Substitutions in a nanobody against Psb28

The target was Psb28 from Anthocerotibacteraceae, a small protein associated with the assembly of photosystem II. The site combined a strand, the face of a helix and a loop near the C-terminus. All structures and binding effects described here were computed, and none was measured in a laboratory.

Target sequence: MVATIQFVAGINEEAKDIKIRGFRNSPRKTAIFSFETPRARNTANKIERMRLSDEEGSLDVTDVRAQFLNGEFAGVECVYEMLTEPEFERFMRFMERYAEANGLEFGRQ

Starting nanobody: DVQLVESGGGLVQPGGSLRLSCAASESVLEDYWTAWYRQGPGEQRELVAVIIDDTSTYYADSVKGRFTISRDNAKNMVYLLMSNLRPEDTAVYYCNRFGKEPWGQGTQVTVSS

Folding the sequences together gives this model.
Amino acid sequence: MVATIQFVAGINEEAKDIKIRGFRNSPRKTAIFSFETPRARNTANKIERMRLSDEEGSLDVTDVRAQFLNGEFAGVECVYEMLTEPEFERFMRFMERYAEANGLEFGRQ
Amino acid sequence: DVQLVESGGGLVQPGGSLRLSCAASESVLEDYWTAWYRQGPGEQRELVAVIIDDTSTYYADSVKGRFTISRDNAKNMVYLLMSNLRPEDTAVYYCNRFGKEPWGQGTQVTVSS
């Protein structure tokens, strides 16, 4: 099964950037996904969650934030919070599969 | 474009240690997730470890507790410290920007008695 990111079932998205923040003395991690032009082409009020799917199943992210520049839609930002090491490890397995399938480069905060 | 060059491989006895190095052609390693991968004889390339920032690292289950990935941004280096090596760790090891081609030539690690 190919790893996918979707806002709308059946429509694959490609993230512009994915950043992870760690926290001192904590297993907690926060992943921030940025999308410049979602393929779903919905307004922010129609995009209610991001679904990460691979062969292990799906992870749903509901912290979805529309971005606007000068009153015009500029993209979507999704915030995925992971509280435990197993959650982070599961997420990183998804990331490996997704990156392999899409050739994505992840970097700068 | 950044070029990553692997080094530090060699022949080591089971239970031994080895440190691999990944040199960047530019001072940009802190801008990218950097990973070590390996490919054993007749096997597919597999992820070994990822460094995202100084507080966020990831290890494959097969190496957790034995391998440590680290970074020295002043020297444009990423390292993989391998401890308690086993014959099954024998592989060509590659460093790369996570999810990005092209691949370097790699560095051979052979664990044999």

Both chains are numbered sequentially, without an antibody numbering scheme. In the starting model, the nanobody's W33, V50, I52, Y58 and F98 covered a hydrophobic patch formed by the target's I20, F88, M92, M95 and F106. Nearby, the nanobody's K64 and R97 formed salt bridges with the target's E89 and E105, respectively. Each variant was built on and compared with the best design so far, called the reference. Substitutions always refer to the nanobody.

Variant 1. T55R/Y58F changed CDR2, where T55 grazed the target's G22 and K29, and Y58 lay against its E89 and M92. Predicted binding was far weaker, and no reliable pose emerged. Arginine may have been repelled by K29, or phenylalanine may have lacked a useful polar group beside E89.

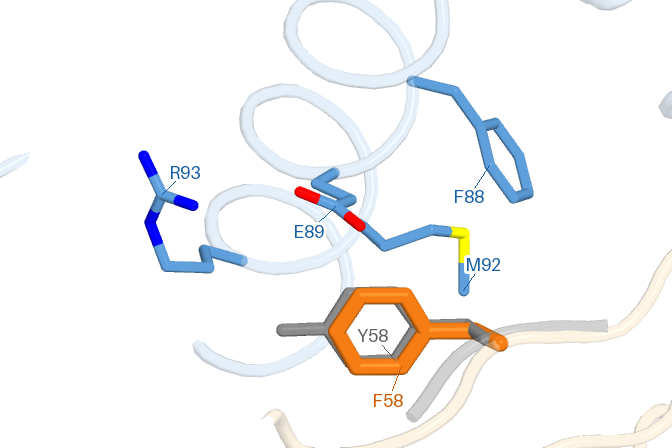
Y58F beside the target's F88, E89, M92 and R93, with the old side chain gray, the new one orange and target residues blue. Throughout, dashed lines are the polar contacts of just the one model drawn; some don't hold up in repeat predictions, and the text doesn't count them.

Variant 2. D31N/Y32R/G99K altered CDR1 and CDR3. D31 shared a backbone hydrogen bond with the target's R108, Y32 rested on its E105, and G99 skimmed its A99, G103 and L104. The modelled interface deteriorated sharply, leaving no dependable placement. All three substitutions made the nanobody more positive, which may have been unfavorable near R108.

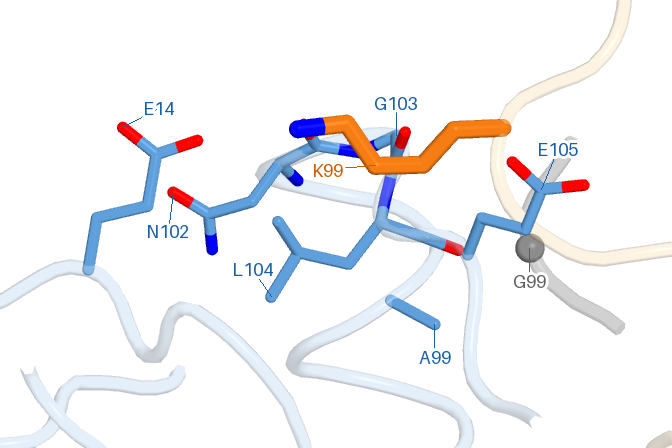
G99K, overlaid on the reference pose, near the target's A99, G103, L104 and E105.

Variant 3. In T57I/F98W, the CDR2 threonine had only brushed the target's F88, while the CDR3 phenylalanine had covered its M95, E96, A99 and F106. The pair was predicted to be highly damaging. Without a trustworthy pose the cause was uncertain, but tryptophan may have been too large for the space between helix and loop.

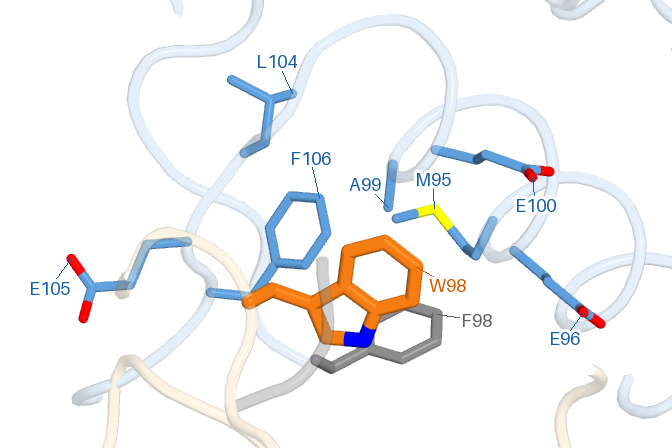
F98W, overlaid on the reference pose, among the target's M95, E96, A99 and F106.

Variant 4. W33F/D53E shrank a CDR1 ring and lengthened a CDR2 acid. W33 contacted the target's I20, M95, F106 and G107 and made a backbone hydrogen bond with F106, whereas D53 lightly touched the strand from I20 to G22. The variant was predicted to impair binding severely and could not be placed with confidence. Phenylalanine perhaps left the hydrophobic patch underfilled, although D53E may also have contributed.

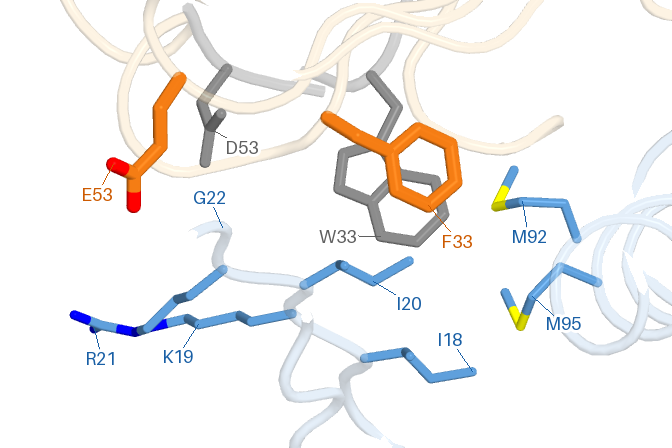
W33F and D53E with the target's strand from I18 to G22, M92 and M95.

Variant 5. V28T/S56I/F98M involved all three CDRs. V28 had no lasting target contact, S56 leaned on the target's K29, and F98 sat between its helix and loop. The modelled interface improved, and this variant became the reference. I56 reached the target's I20, R21, G22, K29 and F88, while M98 kept A99 and F106 and T28 stayed clear. The nanobody's E30 gained a hydrogen bond to R108, its D61 no longer lay near the like-charged E89, and its I52 lost F88. Wider nonpolar coverage by I56 was a plausible reason, though no substitution was tested alone.

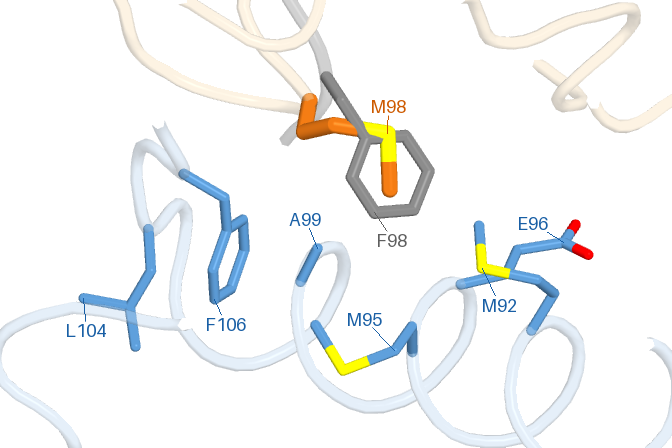
F98M among the target's M95, E96, A99 and F106.

Variant 6. D31V/Y32H/Y58H replaced an aspartate now only grazing the target's G107 and R108, a tyrosine on its E105, and a tyrosine on its E89 and M92. This combination was predicted to be strongly deleterious, with no convincing pose. The smaller histidine rings may have covered less of the target, and valine removed a negative charge near R108.

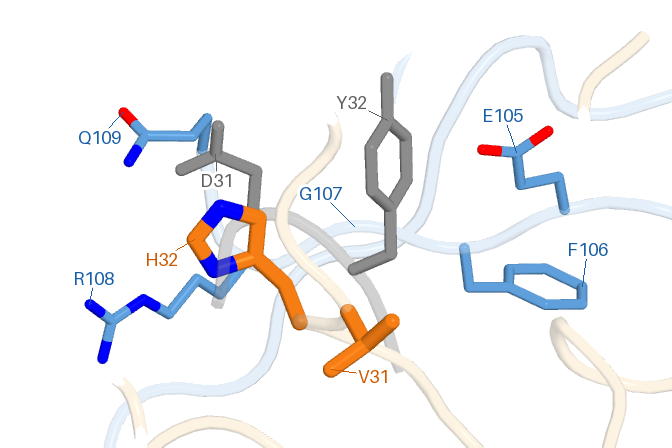
Y32H and D31V, overlaid on the reference pose, beside the target's loop from E105 to Q109.

Variant 7. I52A/T57N edited CDR2, where I52 nestled against the target's I20 and M92 and T57 just reached its F88. Predicted binding became much weaker, and the placement was unresolved. Alanine probably left a gap over the hydrophobic patch that a polar asparagine nearby could not offset.

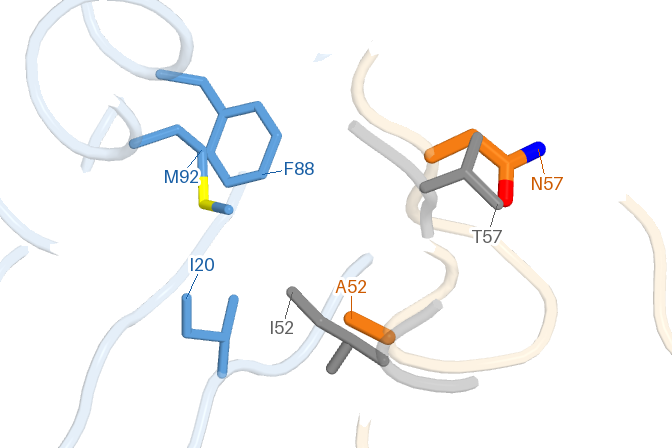
I52A and T57N near the target's I20, F88 and M92.

Variant 8. D31Y/I56L exchanged the aspartate at the edge of the target's G107 and R108, and the isoleucine spanning its I20, R21, G22, K29 and F88. The modelled interface deteriorated greatly, and no firm pose was found. Leucine branches farther from the backbone than isoleucine and may have fitted differently, but the bulky tyrosine could equally have been responsible.

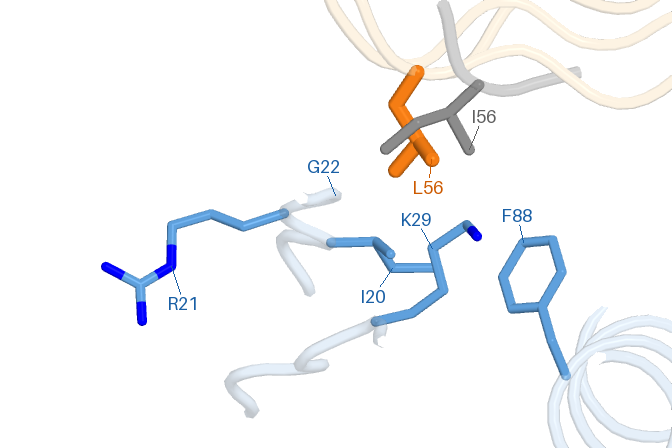
I56L against the target's I20, R21, G22, K29 and F88.

Variant 9. Y32Q/M98L replaced the ring resting on the target's E105 and the methionine touching its A99 and F106. The pair was predicted to impair binding. L98 kept the same partners as methionine, while Q32 only skimmed E105 and F106. This suggested that lost aromatic packing was the cost, although a subtler misfit of leucine remained possible.

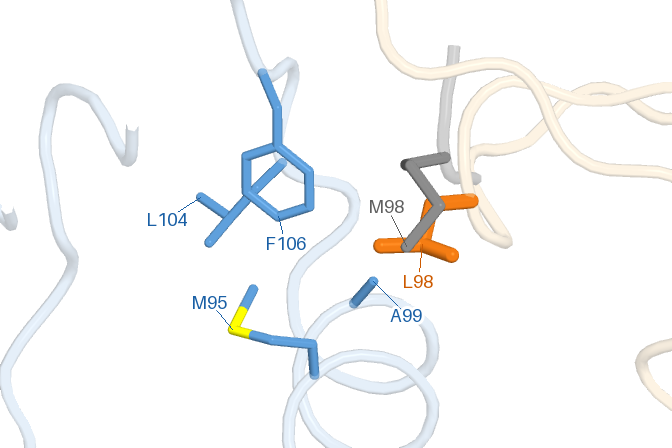
M98L beside the target's M95, A99, L104 and F106.

Variant 10. I52L/D54E made two conservative changes in CDR2. I52 contacted the target's I20 and M92, and D54 had no persistent partner. Predicted binding was stronger, so both were carried forward into the new reference. L52 lay on F88 and M92, while E54 rested on R21 and hydrogen-bonded to the backbone of G22. The nanobody's D53 gained contact with K19 and a hydrogen bond to the I20 backbone, and its Y58 reached F88. Closer engagement of the basic strand, helped perhaps by glutamate's extra length, apparently outweighed the loss of E30's bonds to R108 and W33's contact with M92.

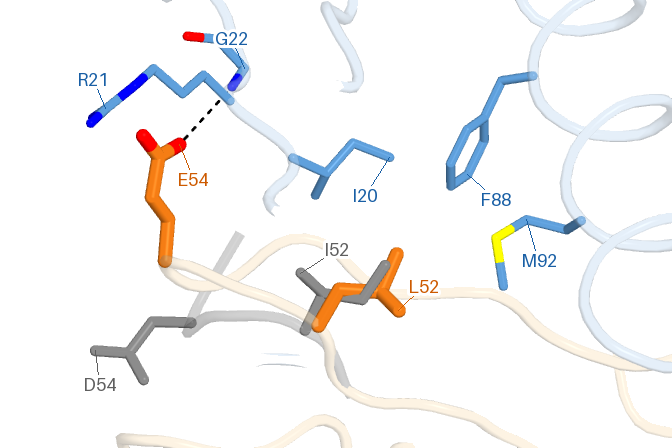
I52L and D54E with the target's I20, R21, G22, F88 and M92.

Variant 11. Y32Q/D53M replaced a tyrosine that now lay on the target's R108 and the aspartate engaging its K19 and I20 backbone. The substitutions were predicted to be very damaging and gave no credible pose. Methionine has neither the charge to complement K19 nor a carboxylate to accept a hydrogen bond, which may have compounded the loss of the ring.

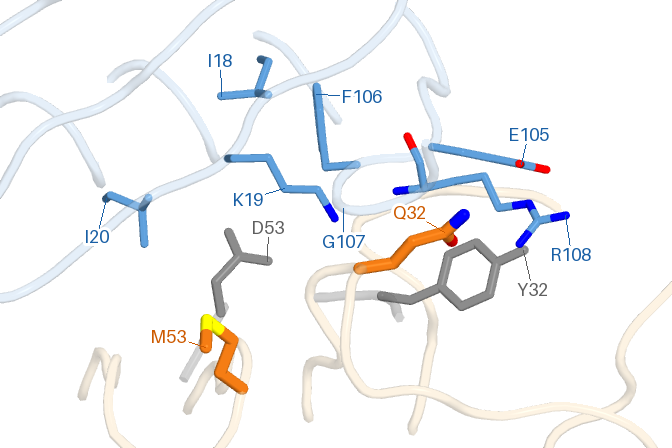
D53M and Y32Q, overlaid on the reference pose, near the target's K19, I20 and R108.

Variant 12. In Y58I/K100R, the tyrosine had covered the target's F88, E89 and M92, and the CDR3 lysine had formed a salt bridge with its E105. Predicted binding was far weaker, with the nanobody's position left uncertain. Arginine preserved the charge, so losing the flat ring against the helix seemed the likelier cause, though the two effects were not separated.

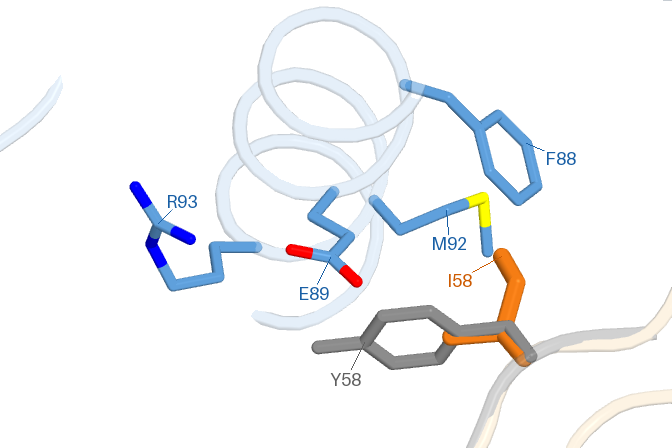
Y58I, overlaid on the reference pose, by the target's F88, E89, M92 and R93.

Variant 13. Y32F/L52F/G99A altered residues touching the target's R108, its F88 and M92, and, faintly, its G103, respectively. The modelled interface deteriorated. F32 lay on F106 instead, F52 added I20, and A99 grazed G103 and L104, while the nanobody's M98 gained packing and a backbone hydrogen bond with L104. However, E54 lost its bond to G22, I56 left F88, K100 stopped packing on E105, and D61 approached the like-charged E89. The larger residue at 52 may have displaced its CDR2 neighbors.

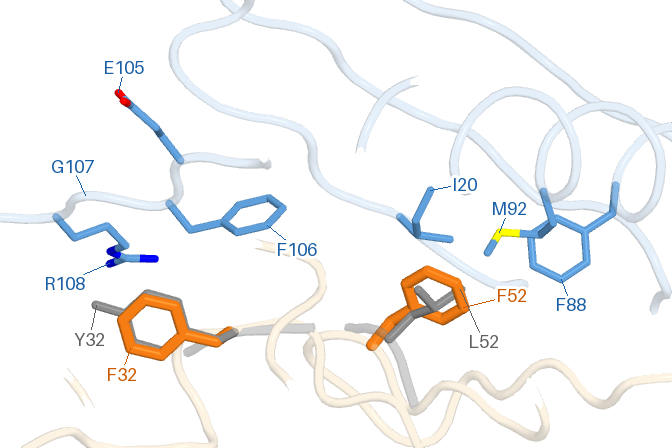
L52F and Y32F with the target's I20, F88, M92, F106 and R108.

Variant 14. Y32Q/D53F removed the ring on the target's R108 and put another in place of the aspartate by its K19 and I20. The outcome was predicted to be strongly deleterious, and no pose could be trusted. Y32Q had still allowed a pose in variant 9, on an earlier reference, so this result and variant 11 tentatively pointed to a need for a polar residue at 53.

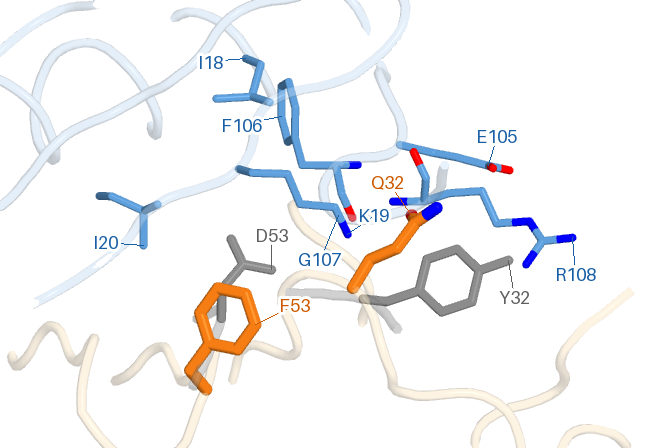
D53F and Y32Q, overlaid on the reference pose, near the target's K19, I20 and R108.

Variant 15. L52F/Y58W enlarged two CDR2 residues that shared the target's F88 and M92, with Y58 also touching its E89. Predicted binding was weaker. F52 again added I20, W58 kept F88 and M92 and hydrogen-bonded to E89, and the nanobody's R97 packed against E105. Yet K100 lost its salt bridge and, as in variant 13, the E54 bond to G22 and the I56 contact with F88 disappeared. That repetition implicated the shared L52F, whose added contact seemed to come at its neighbors' expense.

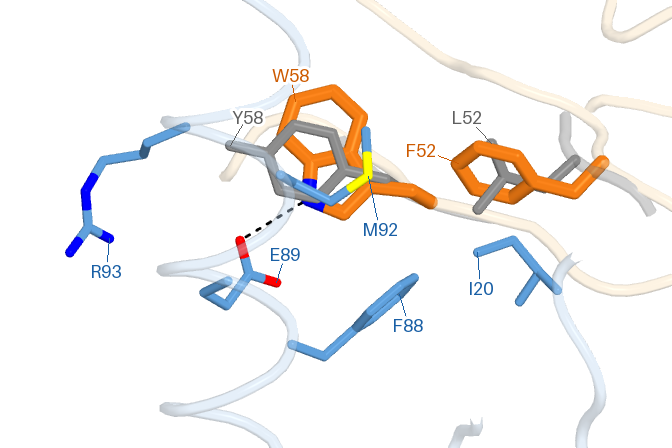
Y58W and L52F against the target's I20, F88, E89 and M92.

Variant 16. M98G/G99F shifted bulk along CDR3, where M98 now touched the target's M95 and G99 brushed its G103. This was predicted to impair binding severely, without a well-defined pose. Glycine presumably gave up the hydrophobic contact, and phenylalanine may have had no room one position later.

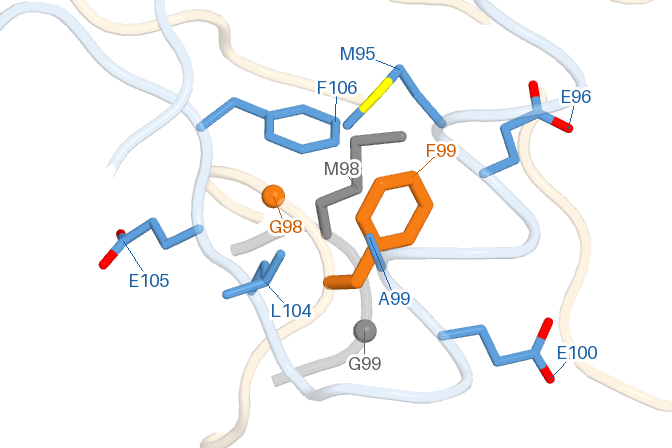
G99F and M98G near the target's M95, A99, L104 and F106.

Variant 17. Y32D/R97G/G99A changed the tyrosine on the target's R108, the arginine paired with its E105, and the glycine near its G103. The modelled interface deteriorated drastically, and no settled placement remained. Removing a salt bridge while adding an acid may have made the surface facing E105 too negative.

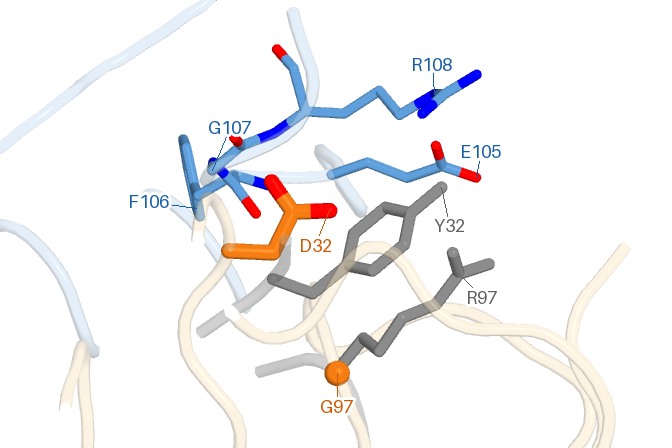
Y32D and R97G, overlaid on the reference pose, beside the target's loop from E105 to R108.

Variant 18. D31A/Y32F/I56A trimmed three side chains. D31 made a backbone hydrogen bond with the target's R108, Y32 lay on that same arginine, and I56 spanned its I20, R21, K29 and F88. Predicted binding was much weaker, with no reliable pose. The backbone bond did not itself require aspartate, so lost packing at 56 or lost charge at 31 seemed a better explanation.

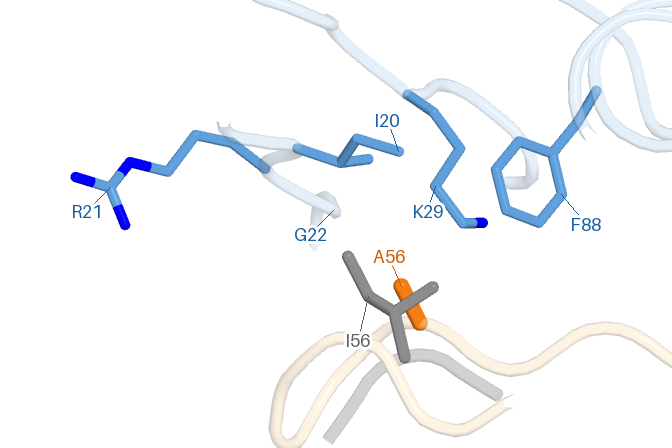
I56A beside the target's I20, R21, G22, K29 and F88.

Variant 19. I56A/R97N/K100A replaced the isoleucine between the target's strand and F88, along with both basic residues paired with its E105. The combination was predicted to be highly damaging and could not be positioned dependably. It probably weakened two separate parts of the interface at once.

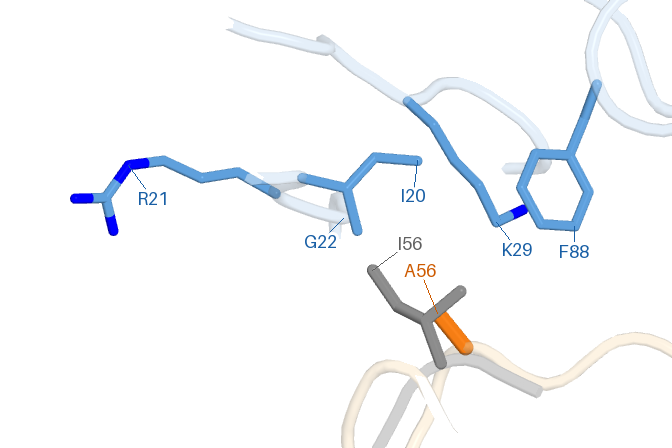
I56A, overlaid on the reference pose, near the target's I20, R21, K29 and F88.

The best design overall was variant 10, which carried V28T/I52L/D54E/S56I/F98M. Its predicted binding was far stronger than that of the starting nanobody, and its interface was modelled with moderate confidence.

Final nanobody: DVQLVESGGGLVQPGGSLRLSCAASESTLEDYWTAWYRQGPGEQRELVAVILDETITYYADSVKGRFTISRDNAKNMVYLLMSNLRPEDTAVYYCNRMGKEPWGQGTQVTVSS

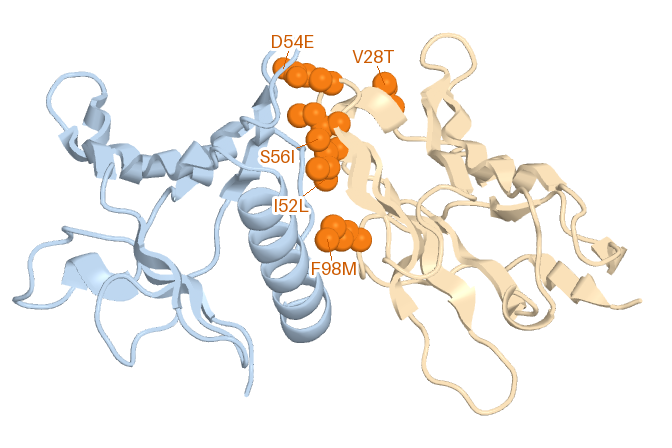
The final complex, with the target pale blue, the nanobody pale orange and the side chains that differ from the start as orange spheres.

For this target, the predictions favored fitted hydrophobic coverage with complementary charges around it, although no substitution was tested alone. The nanobody's W33 covered the target's I18, I20, M95 and F106 and held a backbone hydrogen bond to F106. Around it, the favored side chains were leucine at 52 on F88 and M92, isoleucine at 56 between the strand and F88, tyrosine at 58 along the helix, and methionine at 98 on M95.

At the rim, the models favored the nanobody's acidic D53 and E54 beside the target's K19 and R21, with hydrogen bonds to the strand backbone. They also favored keeping D31 and Y32 by the target's R108, the basic R97 and K100 at its E105, and K64 at its E89.

The predictions argued against alanine or phenylalanine at nanobody position 52, alanine at 56, hydrophobic residues at 53, bulk at 99, replacing W33 or either tyrosine, and removing the positive charges facing E105. Extra contacts from a larger side chain were not predicted to help when neighboring residues lost theirs.